Side-chain changes in a minibinder against archaeal ribosomal protein uL5

A phenylalanine on a helix of the target, archaeal large ribosomal subunit protein uL5, was the most distinctive residue of the site, which also included several aspartates, a group of strands and glycine-rich loops. The binder was a three-helix protein of 71 residues. All structures and outcomes described here were computed, and none was verified by measurement.

Target sequence: MNKSTMKKPQIEKVVVNMGVGSGGEDLMQAEEIMEKLTKQQPIRTHAKKNVPTFGVRQGEPIGCKTTLRGEKARDFLKRSLQVKENRIPKKSIDKNGNFSFGIDDHTGFKGIEYDPNVGIYGLDVAVTMERPGYRVKKRSKSNQKVGPDHVLTPEDTERFLENEFDVKVVEKDEQ

Starting binder: DDEIRRVMAENFRERARKYIDAFERGEITERLLRIFASLVYRMLVNLGDSPEAERLYEIVEKYERYLRENR

Structure prediction before any mutation:
């Protein structure tokens, strides 16, 4: 087997998510913050059912999200990893090489200053990874090709993060 | 997206535990309360209703009530 012929892992997409307790001004602020950070307009997320414990009704807008691809995804991921000081716990990477982390305070991003009138908003970053050309063979008739032989491993993603983003994958979240 | 949900689930639970532990150590601040409230709603968006989210919400409610009554 010639190792030089395998496609290197790359980012498939970066999903950025924000949750707020109610619509109105808080949601509008979250949307503005997300657009500023990601350079892309978010869409609203809505409660799928009543959750009386939290005062949430079905259909209520309780957050927003955006999906980044390509250069926008790469640029945002770099900036968000810098907020985490380029350190990610090994547990944040799942068995398929996908990973996530949370940022509890949006003012940690470079160029964002605390504004008492705006407050503090948290966001979550989830990244799915892929190998170009090895992602599921595109046979239109078969759903039985589950788990292709070249699905990414956590180790593949760890190397990717270390090489491409100067990330240190640590054993525990020491933040 | 099931992949996104799975990768986030363990991360959210670990963070929830970390903040609950901080609250139980008496590290109560207005900033920590806002972080708790934000985390609850982010867990609802990504995971739905969960025991960890309910526990965080109870802490937020009790602390907020305490501040209102003692200020």
């Amino acid at each position: 087997m010639n190792k030089s012929t395998m496609k290197k892992p790359q980012i498939e997409k970066v999903v950025v998510n924000m949750g707020v307790g109610s619509g109105g001004e808080d949601l509008m602020q979250a949307e503005e913050i997300m657009e500023k950070l990601t350079k892309q307009q978010p869409i609203r997320t809505h409660a799928k059912k009543n959750v009386p414990t939290f005062g949430v009704r079905q259909g209520e807008p309780i957050g927003c999200k955006t999906t980044l691809r390509g250069e926008k995804a790469r640029d945002f991921l770099k900036r968000s990893l810098q907020v985490k000081e380029n350190r990610i716990p090994k547990k944040s990477i799942d068995k398929n090489g996908n990973f996530s982390f949370g940022i509890d305070d949006h003012t940690g991003f470079k160029g964002i200053e605390y504004d008492p009138n705006v407050g503090i908003y948290g966001l979550d970053v989830a990244v799915t990874m892929e190998r170009p050309g090895y992602r599921v063979k595109k046979r239109s008739k078969s759903n039985q090709k589950v788990g292709p032989d070249h699905v990414l491993t956590p180790e593949d993603t760890e190397r990717f993060l270390e090489n491409e983003f100067d990330v240190k994958v640590v054993e525990k979240d020491e933040q | 997206d099931d992949e996104i949900r799975r990768v986030m689930a363990e991360n959210f639970r670990e963070r929830a535990r970390k903040y609950i532990d901080a609250f139980e150590r008496g590290e109560i601040t207005e900033r920590l309360l806002r972080i708790f409230a934000s985390l609850v709603y982010r867990m609802l968006v990504n995971l739905g209703d969960s025991p960890e989210a309910e526990r965080l919400y109870e802490i937020v409610e009790k602390y907020e009530r305490y501040l209102r009554e003692n200020r």

(1) Relative to the starting design, the first parent, M8K with Y19R was predicted to disfavor complex formation. In helix 1, M8 had rested against target D124 and A126, whereas lysine only grazed target S100. Binder Y19 had packed against and hydrogen-bonded to target D104, and arginine formed a salt bridge instead. The charge pair apparently did not repay the lost packing, although neither change was tested alone.

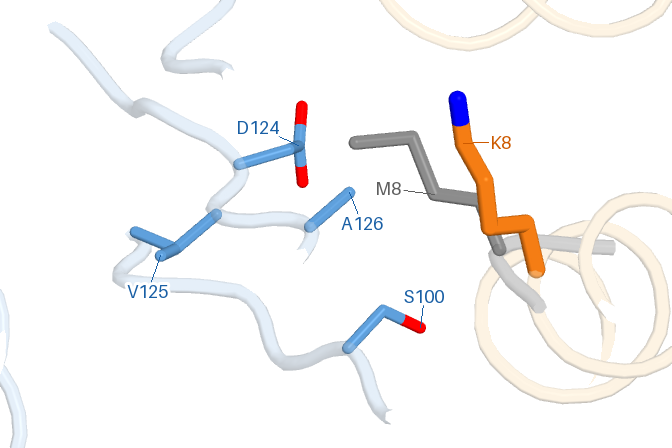
M8K near target S100, D124 and A126, with the old side chain gray, the new one orange and target residues blue. Here and below, any dashes link polar atoms that lie close in one sampled model; the text goes by what most predictions agree on, which may be fewer bonds.

(2) In the model, R31D with R34L left the binder far worse at binding. In helix 2, R31 had formed a salt bridge with target D105, and R34 had brushed target G119. The candidate could not be placed reliably, so repulsion between the new aspartate and target D105 was only a plausible explanation.

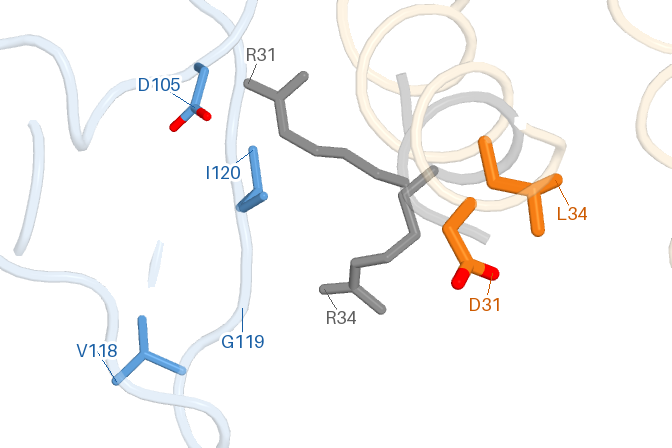
R31D and R34L, laid onto the parent's pose, near target D105, G119 and I120.

(3) The combined effect of D1W, R42S and E54V was to reduce predicted binding. From helix 2, R42 had bridged target D104 and D124 while lying against G19, G122 and L123. Serine hydrogen-bonded to target D124 and the G19 backbone but lacked the charge and reach for either bridge. In helix 3, valine lost the glutamate's contact with target F54, while the N-terminal tryptophan traded a salt bridge with target K13 for packing against K13 and V15. Any of these losses could have contributed.

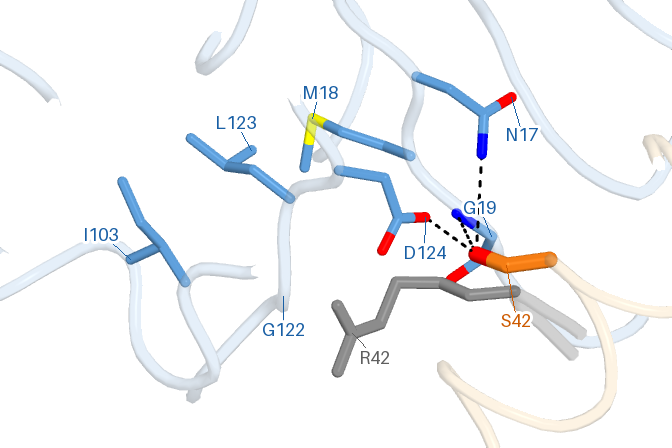
R42S near target G19, G122, L123 and D124.

(4) R15K with S38N was computed against the parent, and the outcome was positive for binding. In helix 1, R15 had paired with target D104 and D124; lysine kept only the D104 bridge and lay near the like-charged target K84. In helix 2, S38 had hydrogen-bonded to the backbone of target G122, and the longer asparagine also reached that of G19. An amide may suit these accessible glycine backbones, but the credit could not be divided. This candidate became the parent.

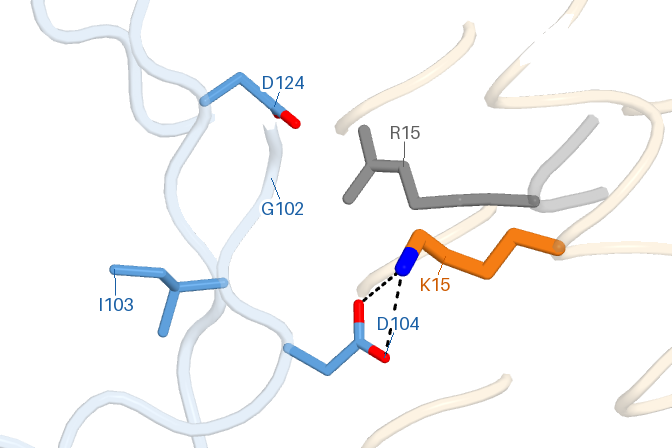
R15K near target G102, D104 and D124.

(5) Compared with the new parent, I4M seemed to favor complex formation in the model. Near the start of helix 1, isoleucine had contacted target D94, N98, F99 and S100, and methionine kept all but D94. The flexible, unbranched chain may have fitted this strand surface more comfortably, although the contacts alone did not explain the gain. The change was carried forward.

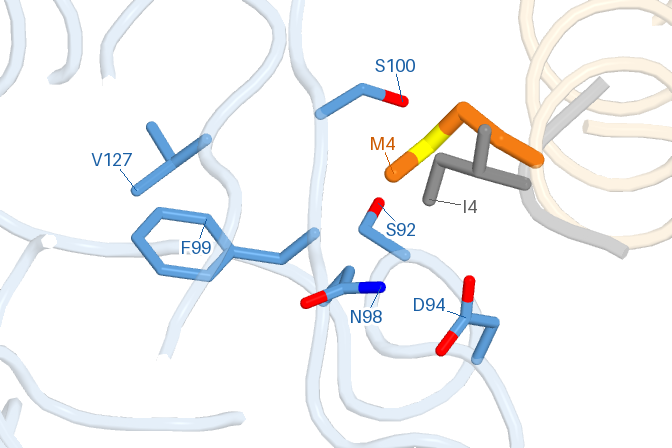
I4M near target D94, N98, F99 and S100.

(6) V7Y, R34S and R42T together appeared to make the modelled binder much worse at binding. Binder V7 had sat against target S92 and D94, R34 had skimmed target G119 and I120, and R42 had paired with target D104 and D124. No dependable pose emerged. Crowding by tyrosine and removal of the salt bridges were both possible causes.

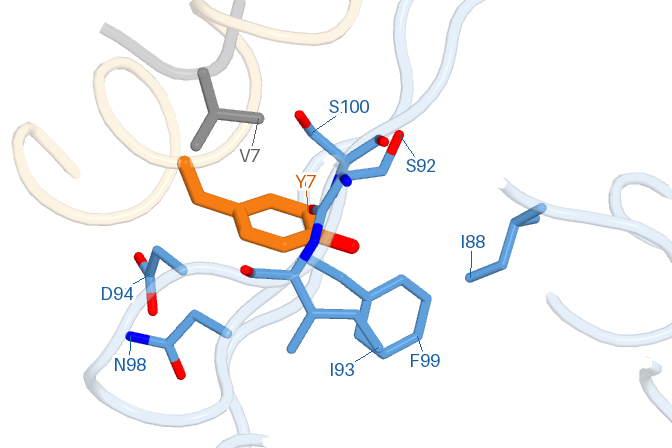
V7Y, superimposed on the parent's pose, near target S92, D94 and S100.

(7) V45N alone lowered predicted binding. The helix 2 valine had lain against target G19 and I62. Asparagine retained both contacts and added hydrogen bonds to target N17 and T45. Those bonds may not have covered the cost of stripping water from a small amide next to an isoleucine.

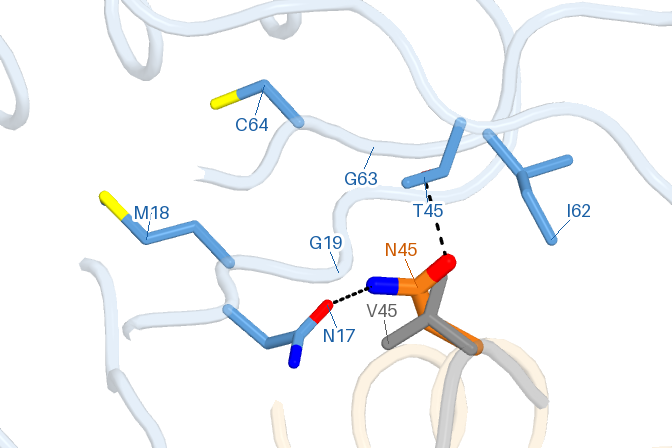
V45N near target N17, G19, T45 and I62.

(8) For E10Q, I35F and E61S, the computed outcome against the parent was negative for binding. In helix 2, I35 had packed against target D104, which phenylalanine hardly touched despite its size. In helix 3, serine kept only glancing contact where E61 had rested on target T53. Binder E10 had lacked a steady partner, and glutamine merely brushed target K91. Looser packing was a reasonable reading.

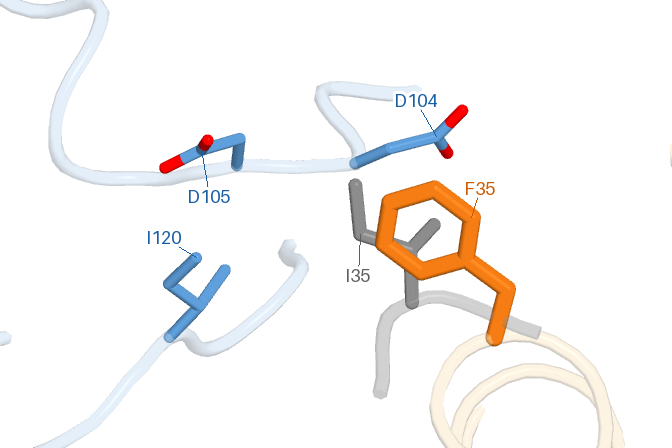
I35F near target D104, D105 and I120.

(9) Relative to the parent, E14D with Y19F was predicted to disfavor the complex. In helix 1, aspartate preserved the glutamate's salt bridge with target K91. Phenylalanine, lacking the tyrosine hydroxyl, lost the hydrogen bond and most of the contact with target D104. This suggested a role for the hydroxyl, consistent with candidate 1, though neither candidate isolated it.

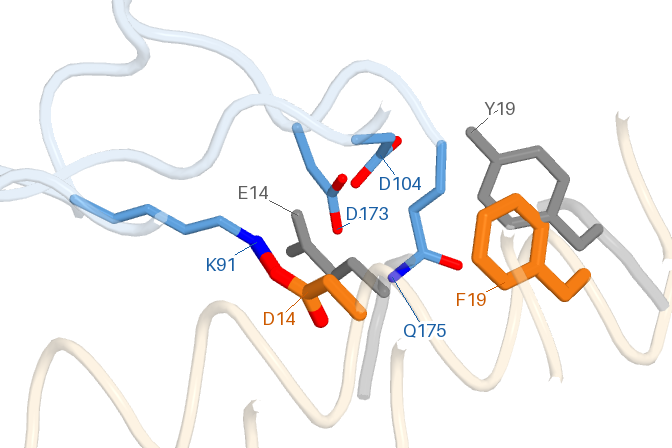
E14D and Y19F near target K91, D104 and D173.

(10) In the model, V7S left the binder worse at binding. Valine in helix 1 had fitted against target S92 and D94, and serine exchanged that packing for a hydrogen bond to the backbone of target K91. Binder M4 also shifted from target F99 to A126. A compact nonpolar group seemed to serve better here, despite the polar neighbors.

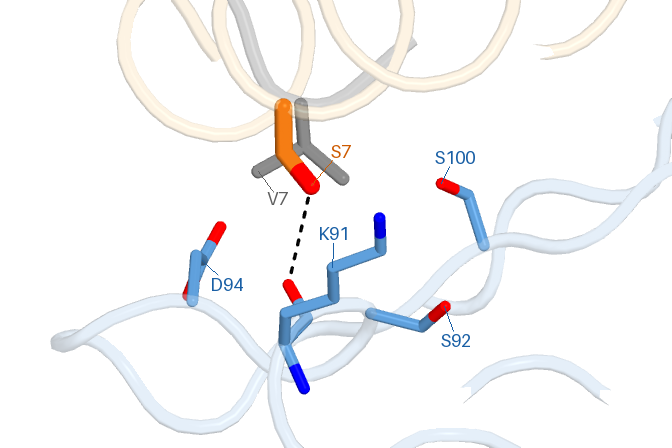
V7S near target K91, S92 and D94.

(11) What F12H and K18R did together was sharply reduce predicted binding. In helix 1, F12 had packed against target D124, and histidine hydrogen-bonded to it instead. Neither residue at binder position 18 held a steady target contact. Suspicion therefore fell on the more polar ring, although the contacts did not account for so large a loss.

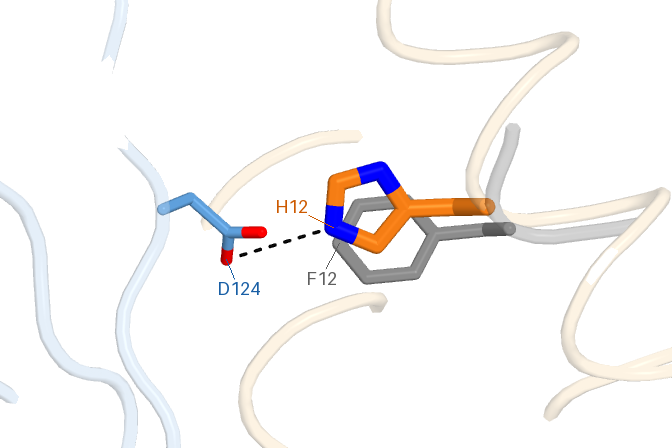
F12H beside target D124.

(12) E3Y with V45L was computed against the parent, with a strongly negative outcome for binding. In helix 1, tyrosine stayed against target D94 but gave up the glutamate's packing and salt bridge with target K95. Leucine touched target G19 and I62 as valine had, while binder L44 lost target I62 and binder V7 lost target D94. The missing charge pair, an awkward leucine shape, or both may have been responsible.

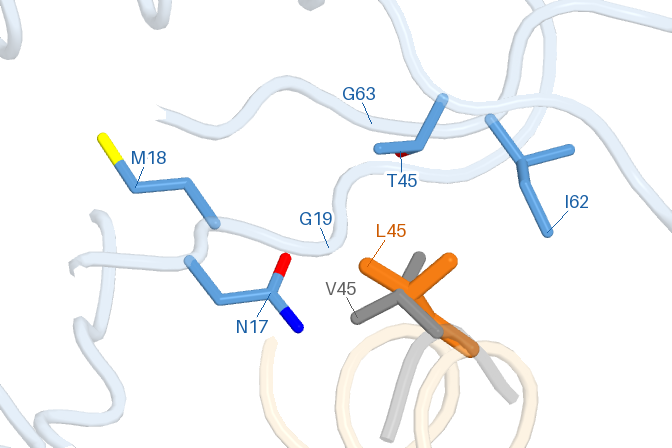
V45L near target G19, T45 and I62.

(13) Relative to the parent, A37R, A53S and Y57F seemed to favor the modelled complex. In helix 3, serine met target F54, where the parent's alanine had no steady contact. Binder F57 covered target T53 as well as the F54 already touched by tyrosine. Position 37 in helix 2 had no steady target partner before or after, but nearby binder Y41 gained packing and a backbone hydrogen bond with target F54. Closer enclosure of that ring plausibly explained the gain, and all three changes entered the parent.

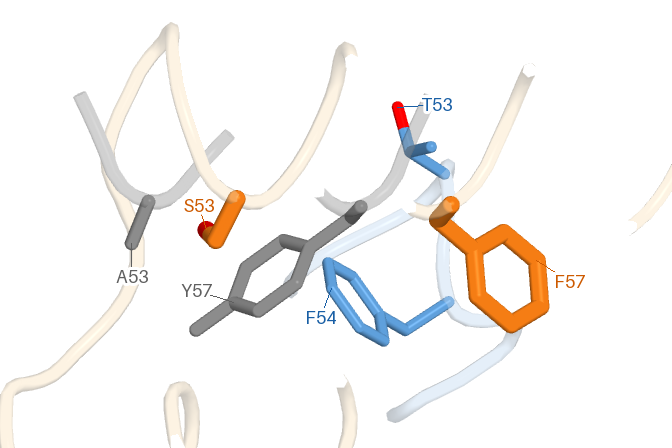
Y57F and A53S near target T53 and F54, with the old binder laid onto the new pose.

(14) I35N with D49Q appeared, in the model, to leave a weaker binder. In a binder loop, glutamine kept the aspartate's contact with target V51 and added K49. Asparagine, however, lost the isoleucine's packing against target D104 and only grazed I120. Binder Y19 also ceased packing against target D104, and binder R31 and R34 lost contacts with target I120. As in candidate 8, I35 may have been supporting this region.

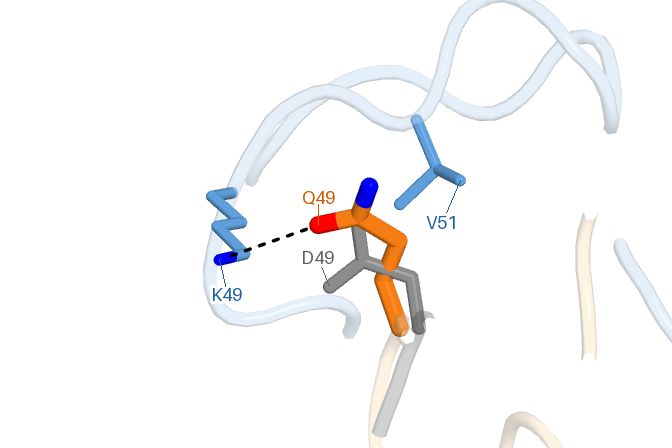
D49Q near target K49 and V51.

(15) S53I left predicted binding essentially as it was. Both serine and isoleucine lay against target F54, although binder Y41 lost its hydrogen bond to that residue's backbone. Extra nonpolar bulk at this helix 3 position seemed tolerated but unrewarded, and the parent kept serine.

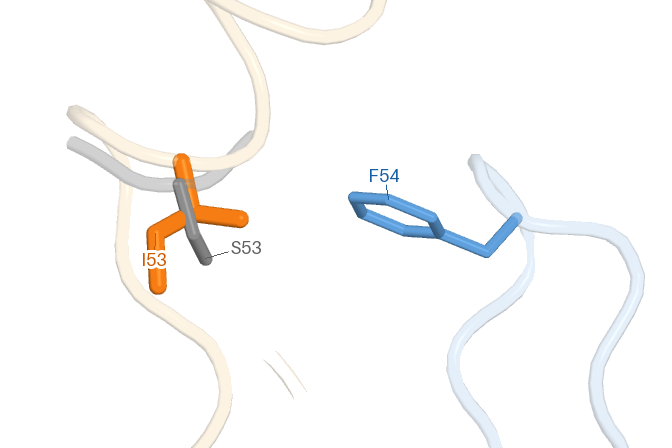
S53I beside target F54.

(16) For Y41L with V45H, the computed outcome against the parent was about flat for binding. In helix 2, leucine kept the tyrosine's packing against target V20 and F54 but lost G21 and the backbone hydrogen bond. Histidine retained the valine's contacts with target G19 and I62, extended to N17 and T45, and hydrogen-bonded to T45. A gain may have offset a loss, or both changes may have been neutral. Neither was retained.

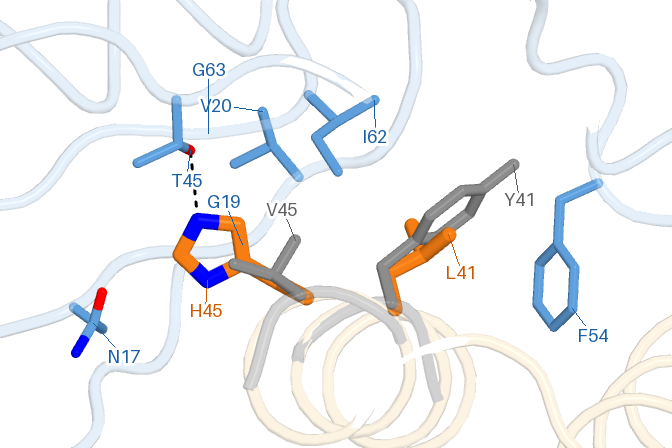
V45H and Y41L near target N17, V20, T45, F54 and I62.

The best design was candidate 13, carrying I4M, R15K, A37R, S38N, A53S and Y57F. It was predicted to bind far better than the starting design, with a confidently modelled interface.

Final binder: DDEMRRVMAENFREKARKYIDAFERGEITERLLRIFRNLVYRMLVNLGDSPESERLFEIVEKYERYLRENR

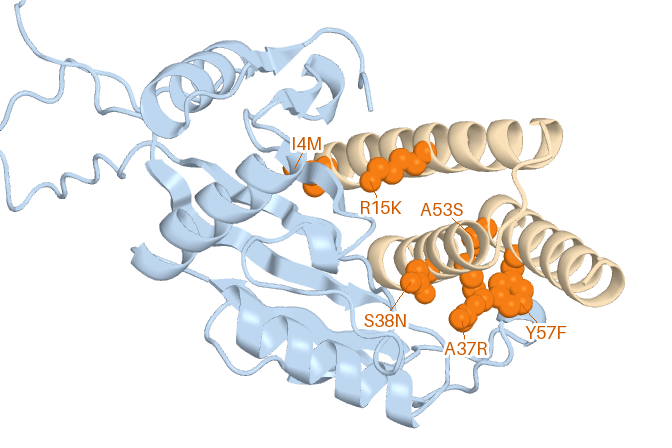
The final complex, with the target pale blue, the binder pale orange and side chains that differ from the start as orange spheres.

Overall, the predictions favored a binder that engaged three regions. Around target F54, they favored close packing from binder V40, Y41, L44 and F57, with serine or isoleucine at position 53. Around target D104, D105 and D124, they favored positive binder residues K15, R31 and R42, supported by F12, the Y19 hydroxyl and aliphatic I35, with the N38 amide reaching loop backbone. These preferences rested mostly on combined changes. Along target S92 to S100, single changes supported flexible methionine at binder position 4 and compact valine at 7, beside a salt bridge from binder E3 to target K95.

The predictions argued against removing the binder's arginines at 31 and 42, and against trading nonpolar side chains for small polar ones at 7 and 45, even when hydrogen bonds were gained. Valine remained the choice at 45, although histidine was tolerated alongside Y41L.